User: The target is a RelE family toxin, from a type II toxin-antitoxin system of an uncultured Tessaracoccus species, and the binder is a nanobody.

Target sequence: MAWTIEFTTKAAKAFRKLDKPVQRRIATFLRDVADGEPRRKGKPLKADLAGLWRWPVGDWRVVANLEDDVLLILVVDVDHRSRVYTQ

Starting binder: QVQLQESGGGLVQPGGSLRLSCSASGSISSDSDMGWYRQALGKQRELVANIMMGVIIEYIDSVKGRFTISRDNAKNMVYLQMNSLKPEDTAVYFCNAEVDEDPYTSDDIDYWGQGTQVTVSS

This is the structural model for those sequences.
Amino acid sequence: MAWTIEFTTKAAKAFRKLDKPVQRRIATFLRDVADGEPRRKGKPLKADLAGLWRWPVGDWRVVANLEDDVLLILVVDVDHRSRVYTQ
Amino acid sequence: QVQLQESGGGLVQPGGSLRLSCSASGSISSDSDMGWYRQALGKQRELVANIMMGVIIEYIDSVKGRFTISRDNAKNMVYLQMNSLKPEDTAVYFCNAEVDEDPYTSDDIDYWGQGTQVTVSS
């Protein structure tokens, strides 16, 4: 069962500022997790009751709200991390 | 080299629905950005909905929950289902495709349709 991927306005603005290869890498990753179980990779940002999930994608962090009842991955943030934070 | 043709605009009462269609001629990659913009009289063209990299959907806040964008890559079609239309949705709606013609430079070329008028009359 495939999930739909949607970005909030904030996340879309951040995404559009990325270089095309980075955009493609993030999109390819999100397509992969949307085709199956989004939680098979990544980890909760807080306890599962908070509902936010995060994935590392290279030097970036993608944060989403996963809405199981409508199969929606709603990305709320795309943030660049320094090498210190992402290693 | 890419031509976009919109259809489905018209006159509708508030609360009504319309479905816009955009057909693309030429070769458009499935990971190209395609979407809808609109321009109201006397205003700048603004984004309405976009599918980025072929999979990532975005909407402006004023249409979220009322409009749905979808894409049929096999037919080179993009659609905009517009529900619960309001007078402020009145505008010319343009189909857009951003095509990456040189992947090494990451430069994109924008293609635009001629637009289709949507009028929501009180």

What does the site look like?

Expert: It spans a target strand carrying Thr4 to Phe7 and helices carrying Ala12, Phe15, Ala27 and basic residues such as Arg16, Lys20, Arg24 and Arg31. Numbering runs sequentially along each chain, without an antibody scheme. Every structure, gain, loss and tie described here is computed rather than measured.

User: Following Asp31 to Glu in CDR1 and Met53 to Ile in CDR2, how does the binder compare with the starting design?

Expert: It is predicted to bind far worse. Originally, Asp31 forms a salt bridge with target Arg24, while Met53 lies against target Phe15, Gln23, Arg24 and Ala27 and hydrogen-bonds to target Arg31 through its backbone. The mutant has no reliable placement, so the cause is unclear.

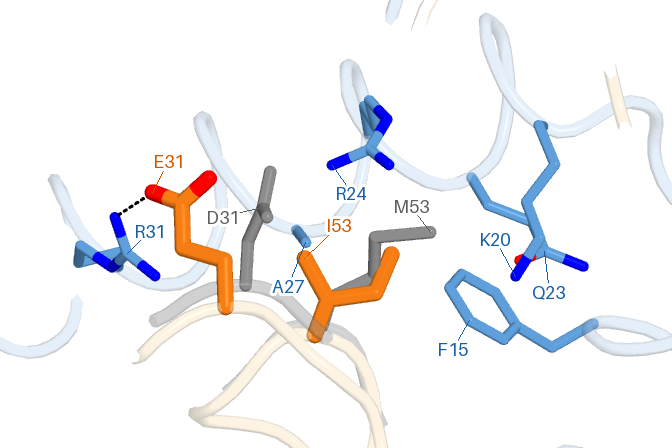
Asp31 to Glu and Met53 to Ile with target Phe15, Arg24 and Ala27; old side chains are gray, new ones orange and target residues blue. These views use one predicted model apiece and draw its polar contacts as dashes; some don't hold up in repeat predictions, and the text doesn't count them.

User: Tell me whether Met52 to Phe with Val55 to Asp, both in CDR2, leaves binding better or worse.

Expert: Much worse, by prediction. Met52 ordinarily touches target Ala12 and Phe15, and Val55 touches target Ile5 and Arg31. A rigid ring or a new charge could disturb that packing, but no dependable complex emerges to tell which.

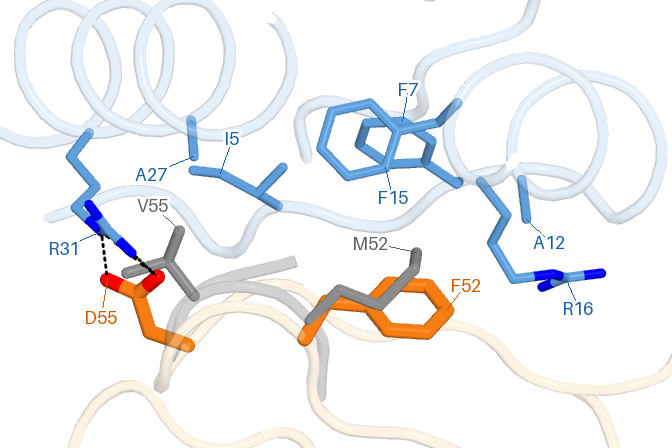
Met52 to Phe and Val55 to Asp with target Ile5, Ala12, Phe15 and Arg31.

User: Would Asp31 to Glu with Met52 to Phe be a step backward?

Expert: Yes, predicted binding worsens sharply, again without a trustworthy pose. Both substitutions have appeared only in pairs, so neither can be singled out. The starting design remains the running best.

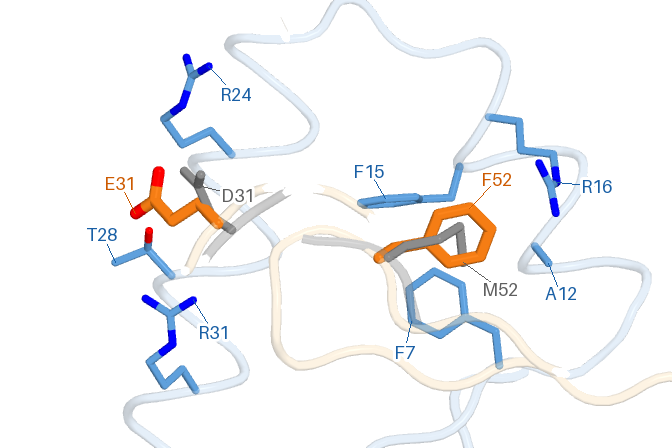
Asp31 to Glu and Met52 to Phe with target Ala12, Phe15 and Arg24.

User: How does Glu98 to Gln, in CDR3, compare?

Expert: It is predicted to bind better and becomes the running best. Glu98 only grazes target Lys20, and the neutral Gln makes no lasting contact, so the contacts leave this gain unexplained.

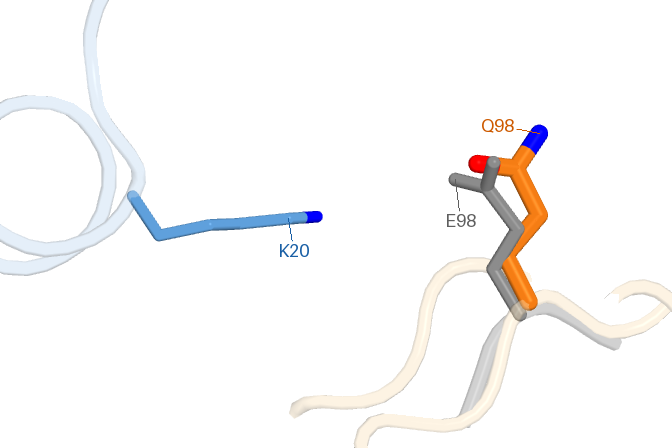
Glu98 to Gln with target Lys20.

User: Is binding better or worse with Ile57 to Leu in CDR2 and Asp100 to Ala in CDR3?

Expert: Better in the predictions, and both carry forward. Leu57 keeps the backbone hydrogen bonds to target Ile5 and Phe7, pairing like an extra strand, and its side chain rests on target Thr4 and Glu6. Asp100 has already lost its initial salt bridge to target Arg24 in the running best, and Ala makes no stable contact either. The packing may help, though neither substitution is isolated.

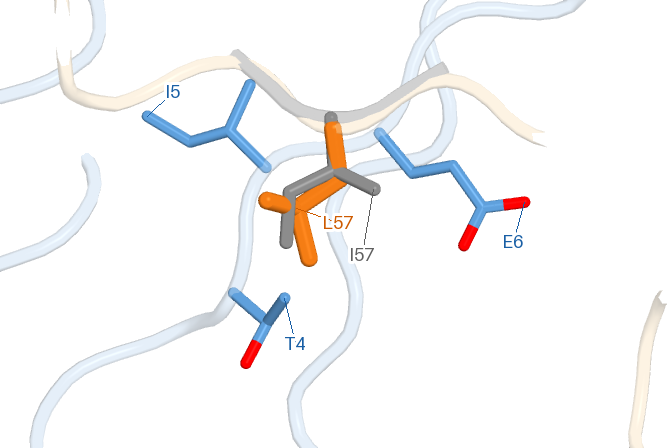
Ile57 to Leu with target Thr4, Ile5 and Glu6.

User: Would Val55 to Ile with Ile56 to Leu, in CDR2, be a step backward?

Expert: No, more like standing still in predicted binding, and neither is kept. Ile55 adds target Ile5 to the contact with target Arg31. Leu56 retains target Ile5, Phe7, Phe15 and Ala27 and also reaches Leu30. This largely hydrophobic patch seems to tolerate similar side chains without rewarding extra contact.

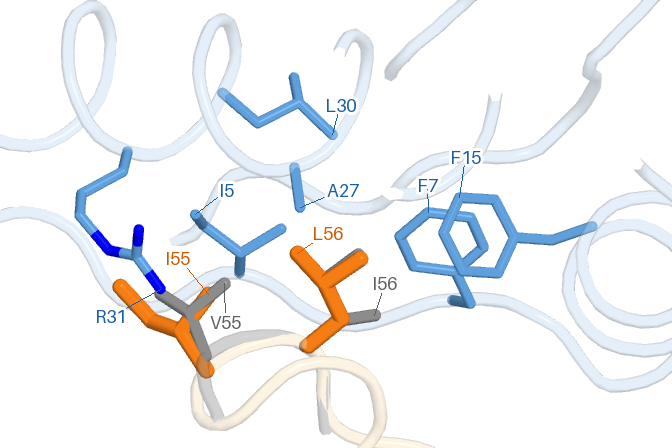
Val55 to Ile and Ile56 to Leu with target Ile5, Phe7, Phe15, Leu30 and Arg31.

User: Following Met53 to Ile and Val55 to Gly, how does the binder compare with the running best?

Expert: It is expected to bind worse. Ile53 touches the same helical surface as Met, but the backbone hydrogen bond to target Arg31 moves to binder Gly54. Gly55, lacking a side chain, only brushes target Ile5 and Arg31, and binder Met52 loses target Phe15. The loop probably sits less snugly.

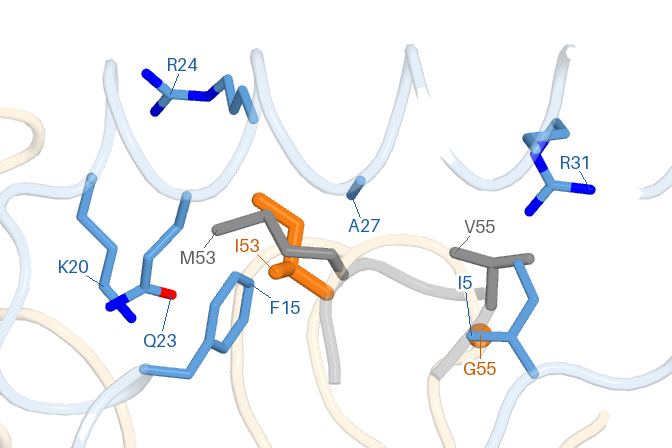
Met53 to Ile and Val55 to Gly with target Ile5, Phe15, Ala27 and Arg31.

User: Tell me whether Asp31 to Glu with Glu101 to Lys, in CDR3, is better or worse.

Expert: Better, as modelled, and this mutant becomes the running best. The longer Glu31 keeps the salt bridge to target Arg24 and also lies against that residue, while position 101 has no persistent contact either way. The credit cannot be divided, but Glu31 is evidently tolerated, which casts suspicion on its earlier partners.

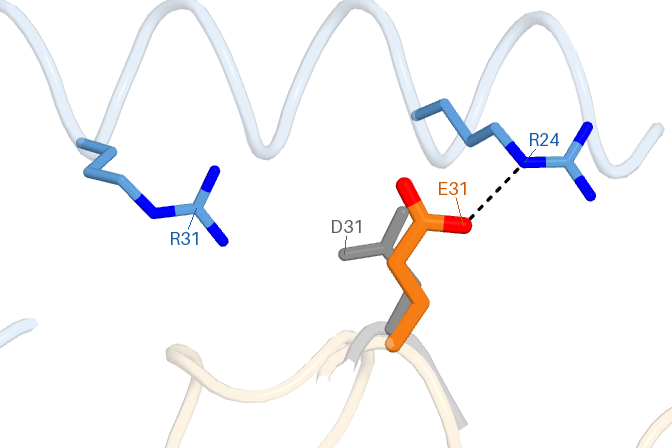
Asp31 to Glu with target Arg24 and Arg31.

User: Would Glu31 to Ile with Ile56 to Thr be a step backward?

Expert: Yes, a large one in predicted binding. Ile cannot supply the salt bridge to target Arg24, and Thr brings a hydroxyl to the hydrophobic patch around target Phe7 and Phe15. Either could be costly, but no reliable pose shows what happens.

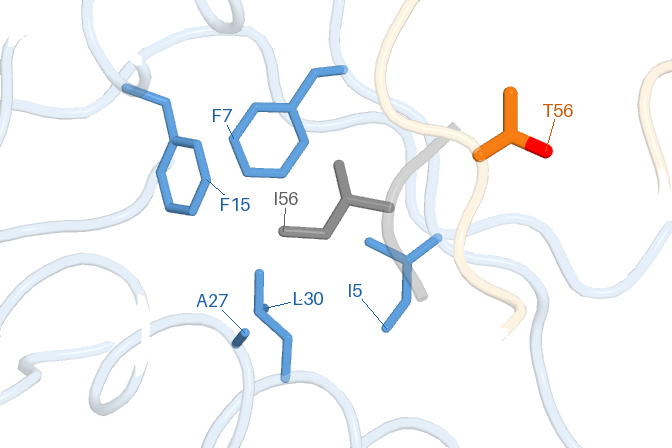
Ile56 to Thr, laid onto the earlier design's pose, with target Ile5, Phe7, Phe15 and Ala27.

User: How does Glu31 to Gln with Met52 to Gln compare?

Expert: It is predicted to bind far worse, with no convincing placement. Gln31 drops the charge facing target Arg24, and Gln52 puts a polar amide where Met meets target Phe7, Ala12 and Phe15. Both are plausible causes.

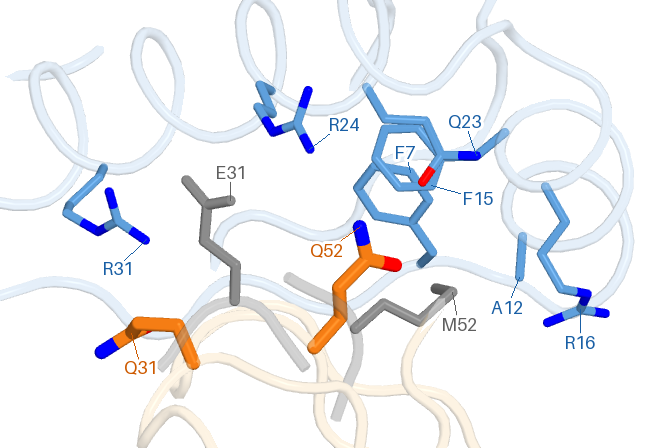
Glu31 to Gln and Met52 to Gln, laid onto the earlier design's pose, with target Phe7, Phe15 and Arg24.

User: Does Glu58 to Asp in CDR2, with Pro103 to His in CDR3, leave binding better or worse?

Expert: Worse, by prediction. Asp58 still touches target Ala12 and pairs with target Arg16, but framework Lys64 loses its salt bridge to target Glu6, and His103 gives up proline's faint contact with target Arg24. The shorter acid may strain the fit, or CDR3 may miss proline's rigidity.

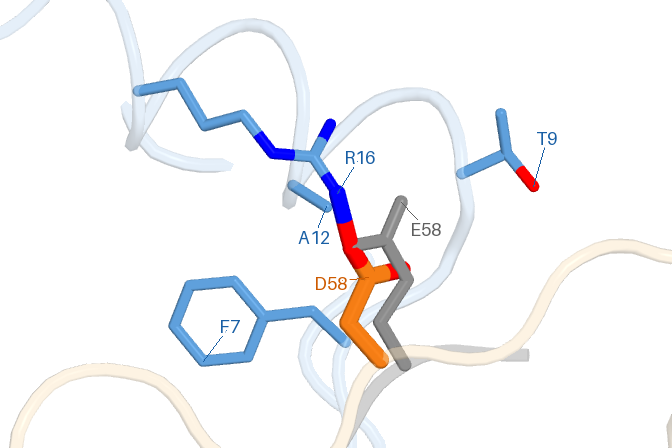
Glu58 to Asp with target Ala12 and Arg16.

User: Would Met53 to Trp with Leu57 to Phe be a step backward?

Expert: No, predicted binding stands about still, and the running best stays. Trp53 covers the same target residues as Met, trading the backbone bond to target Arg31 for a hydrogen bond to target Gln23. Phe57 reproduces the Leu contacts, while binder Glu31 loses its packing against target Arg24. Both positions appear to have room for aromatic rings.

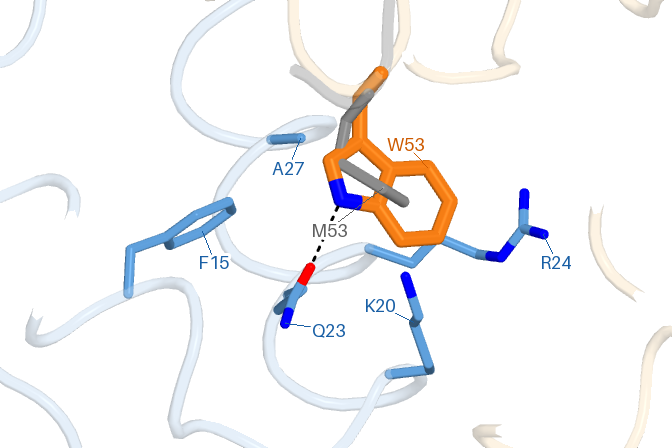
Met53 to Trp with target Phe15, Gln23, Arg24 and Ala27.

User: Following Glu58 to Arg and Tyr59 to Asp, in CDR2, how does the binder compare?

Expert: It is expected to bind far worse and has no dependable pose. Arg58 would face target Arg16, replacing a salt bridge, and Asp59 would sit where Tyr rests on target Glu6. Repulsion between like charges is a reasonable inference at both places.

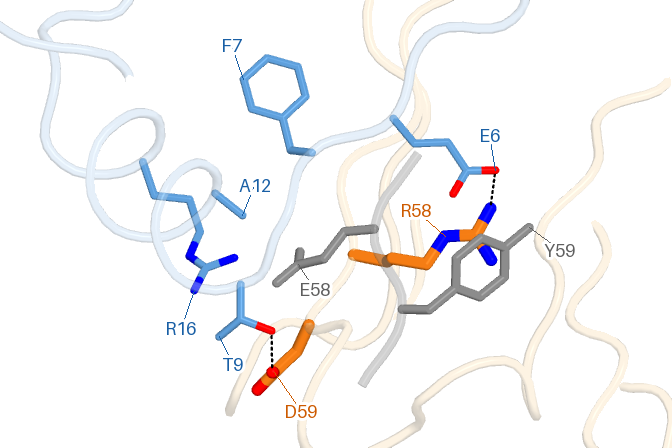
Glu58 to Arg and Tyr59 to Asp with target Glu6 and Arg16.

User: Tell me whether Met52 to Ile alone is better or worse.

Expert: Worse, as computed. Ile52 keeps target Phe7 and Phe15 but loses Ala12. Binder Met53 loses its backbone bond to target Arg31, and binder Ile56 trades target Phe15 for Glu6. Hydrophobicity alone seems insufficient; the branched side chain may unsettle its neighbors.

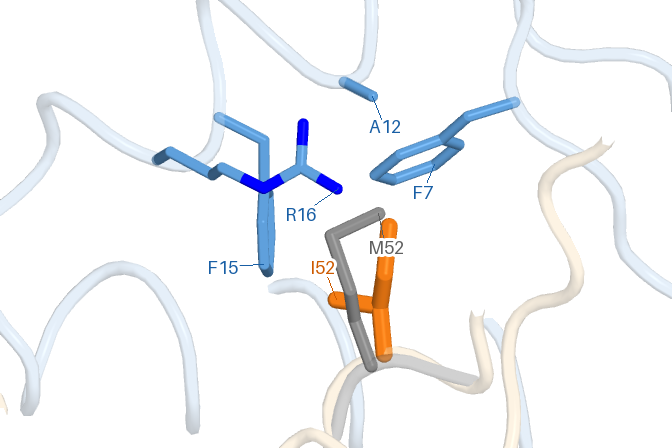
Met52 to Ile with target Phe7, Ala12 and Phe15.

User: Would Met52 to His be a step backward?

Expert: Yes, predicted binding worsens. His52 touches target Phe7, Phe15 and Arg16 but also misses Ala12. Binder Ile56 again leaves target Phe15, now touching target Glu6 and Leu30. Together with the Phe, Gln and Ile mutants, this suggests the spot prefers methionine's flexible, unbranched, nonpolar chain.

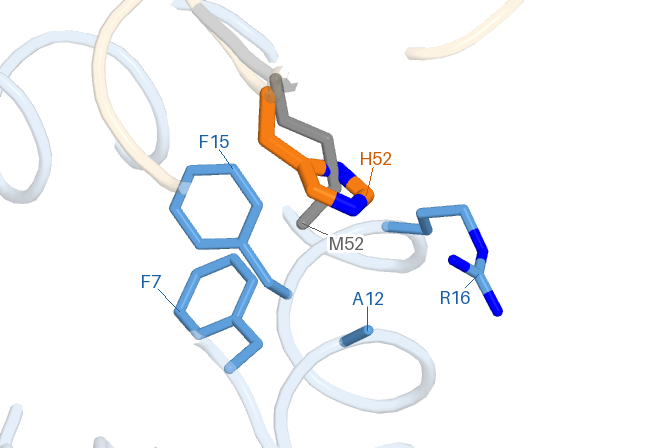
Met52 to His with target Phe7, Ala12, Phe15 and Arg16.

User: How does Met53 to Lys with Leu57 to Asn compare with the running best?

Expert: It is predicted to bind far worse. Lys53 brings a positive charge close to target Lys20 and loses the contacts with target Arg24 and Arg31. Asn57 keeps the backbone pairing but not the packing on target Thr4 and Glu6. The binder shifts, undoing Glu31's packing against target Arg24 and Lys64's salt bridge to target Glu6. Repulsion and lost packing may both contribute.

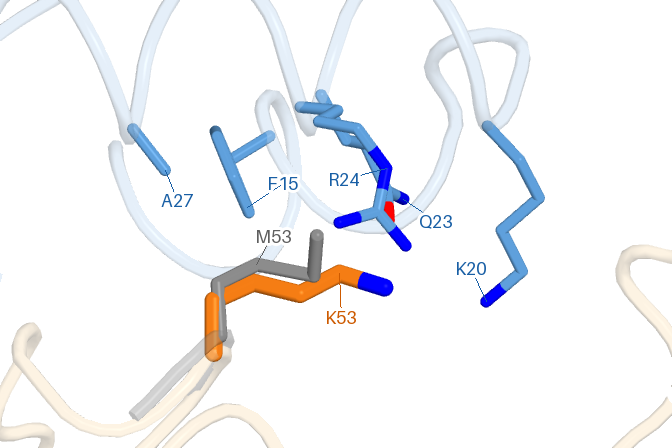
Met53 to Lys with target Phe15, Lys20, Gln23 and Arg24.

User: Is binding better or worse with Val55 to Asp and, in CDR3, Asp108 to Thr?

Expert: Better in the predictions, and both are kept. Asp55 still rests against target Arg31 and adds a salt bridge to it, while Thr108 gives up the one to target Lys20. Binder Glu58 gains target Thr9, binder Ser106 touches target Lys17 and hydrogen-bonds to its backbone, and binder Ile56 loses target Phe15. The new charge pair may help, though it is not isolated. Its tolerance here points to Phe52 as the likelier problem when the two were paired.

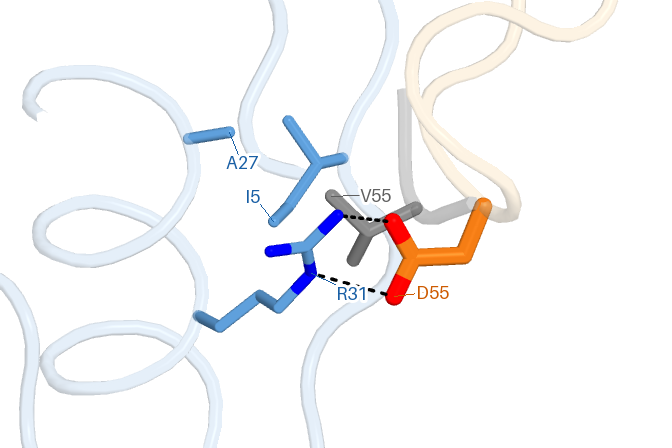
Val55 to Asp with target Ile5, Ala27 and Arg31.

User: Which design comes out best overall, and what does this target want?

Expert: That mutant does, with a confidently modelled interface and far better predicted binding than the start. It carries Glu31, Asp55, Leu57, Gln98, Ala100, Lys101 and Thr108.

Final binder: QVQLQESGGGLVQPGGSLRLSCSASGSISSESDMGWYRQALGKQRELVANIMMGDILEYIDSVKGRFTISRDNAKNMVYLQMNSLKPEDTAVYFCNAQVAKDPYTSDTIDYWGQGTQVTVSS

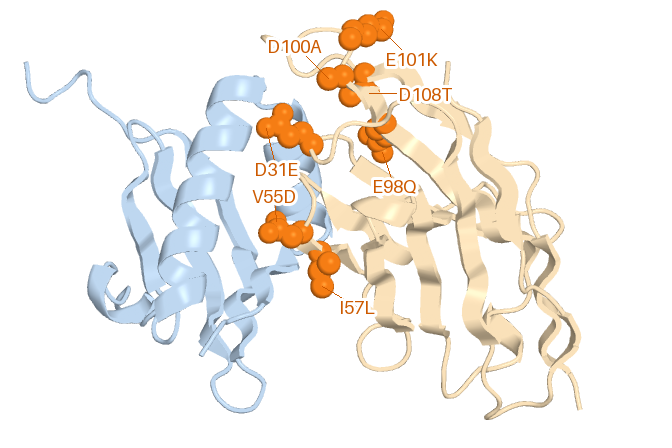
The whole final complex, with the target pale blue, the binder pale orange and side chains that differ from the start as orange spheres.

The predictions favor an interface carried by CDR2, with a hydrophobic center over target Phe7, Phe15 and Ala27. Binder position 52 does best as Met, 53 accepts Met or Trp, and 56 accepts Ile or Leu. Position 57 pairs its backbone with the target strand and suits Leu or Phe, while Tyr59 and Lys64 meet target Glu6.

Around that center, they favor acids facing the target's arginines: Glu31 for Arg24, Asp55 for Arg31 and Glu58 for Arg16. CDR3 can spare its acids at 98, 100, 101 and 108.

They disfavor replacing Met52 and, on evidence from paired substitutions, removing the acid at 31, shortening Glu58, putting Gly at 55, Ile at 53 or small polar residues at 56 or 57, and placing like charges opposite target Glu6, Arg16 or Lys20.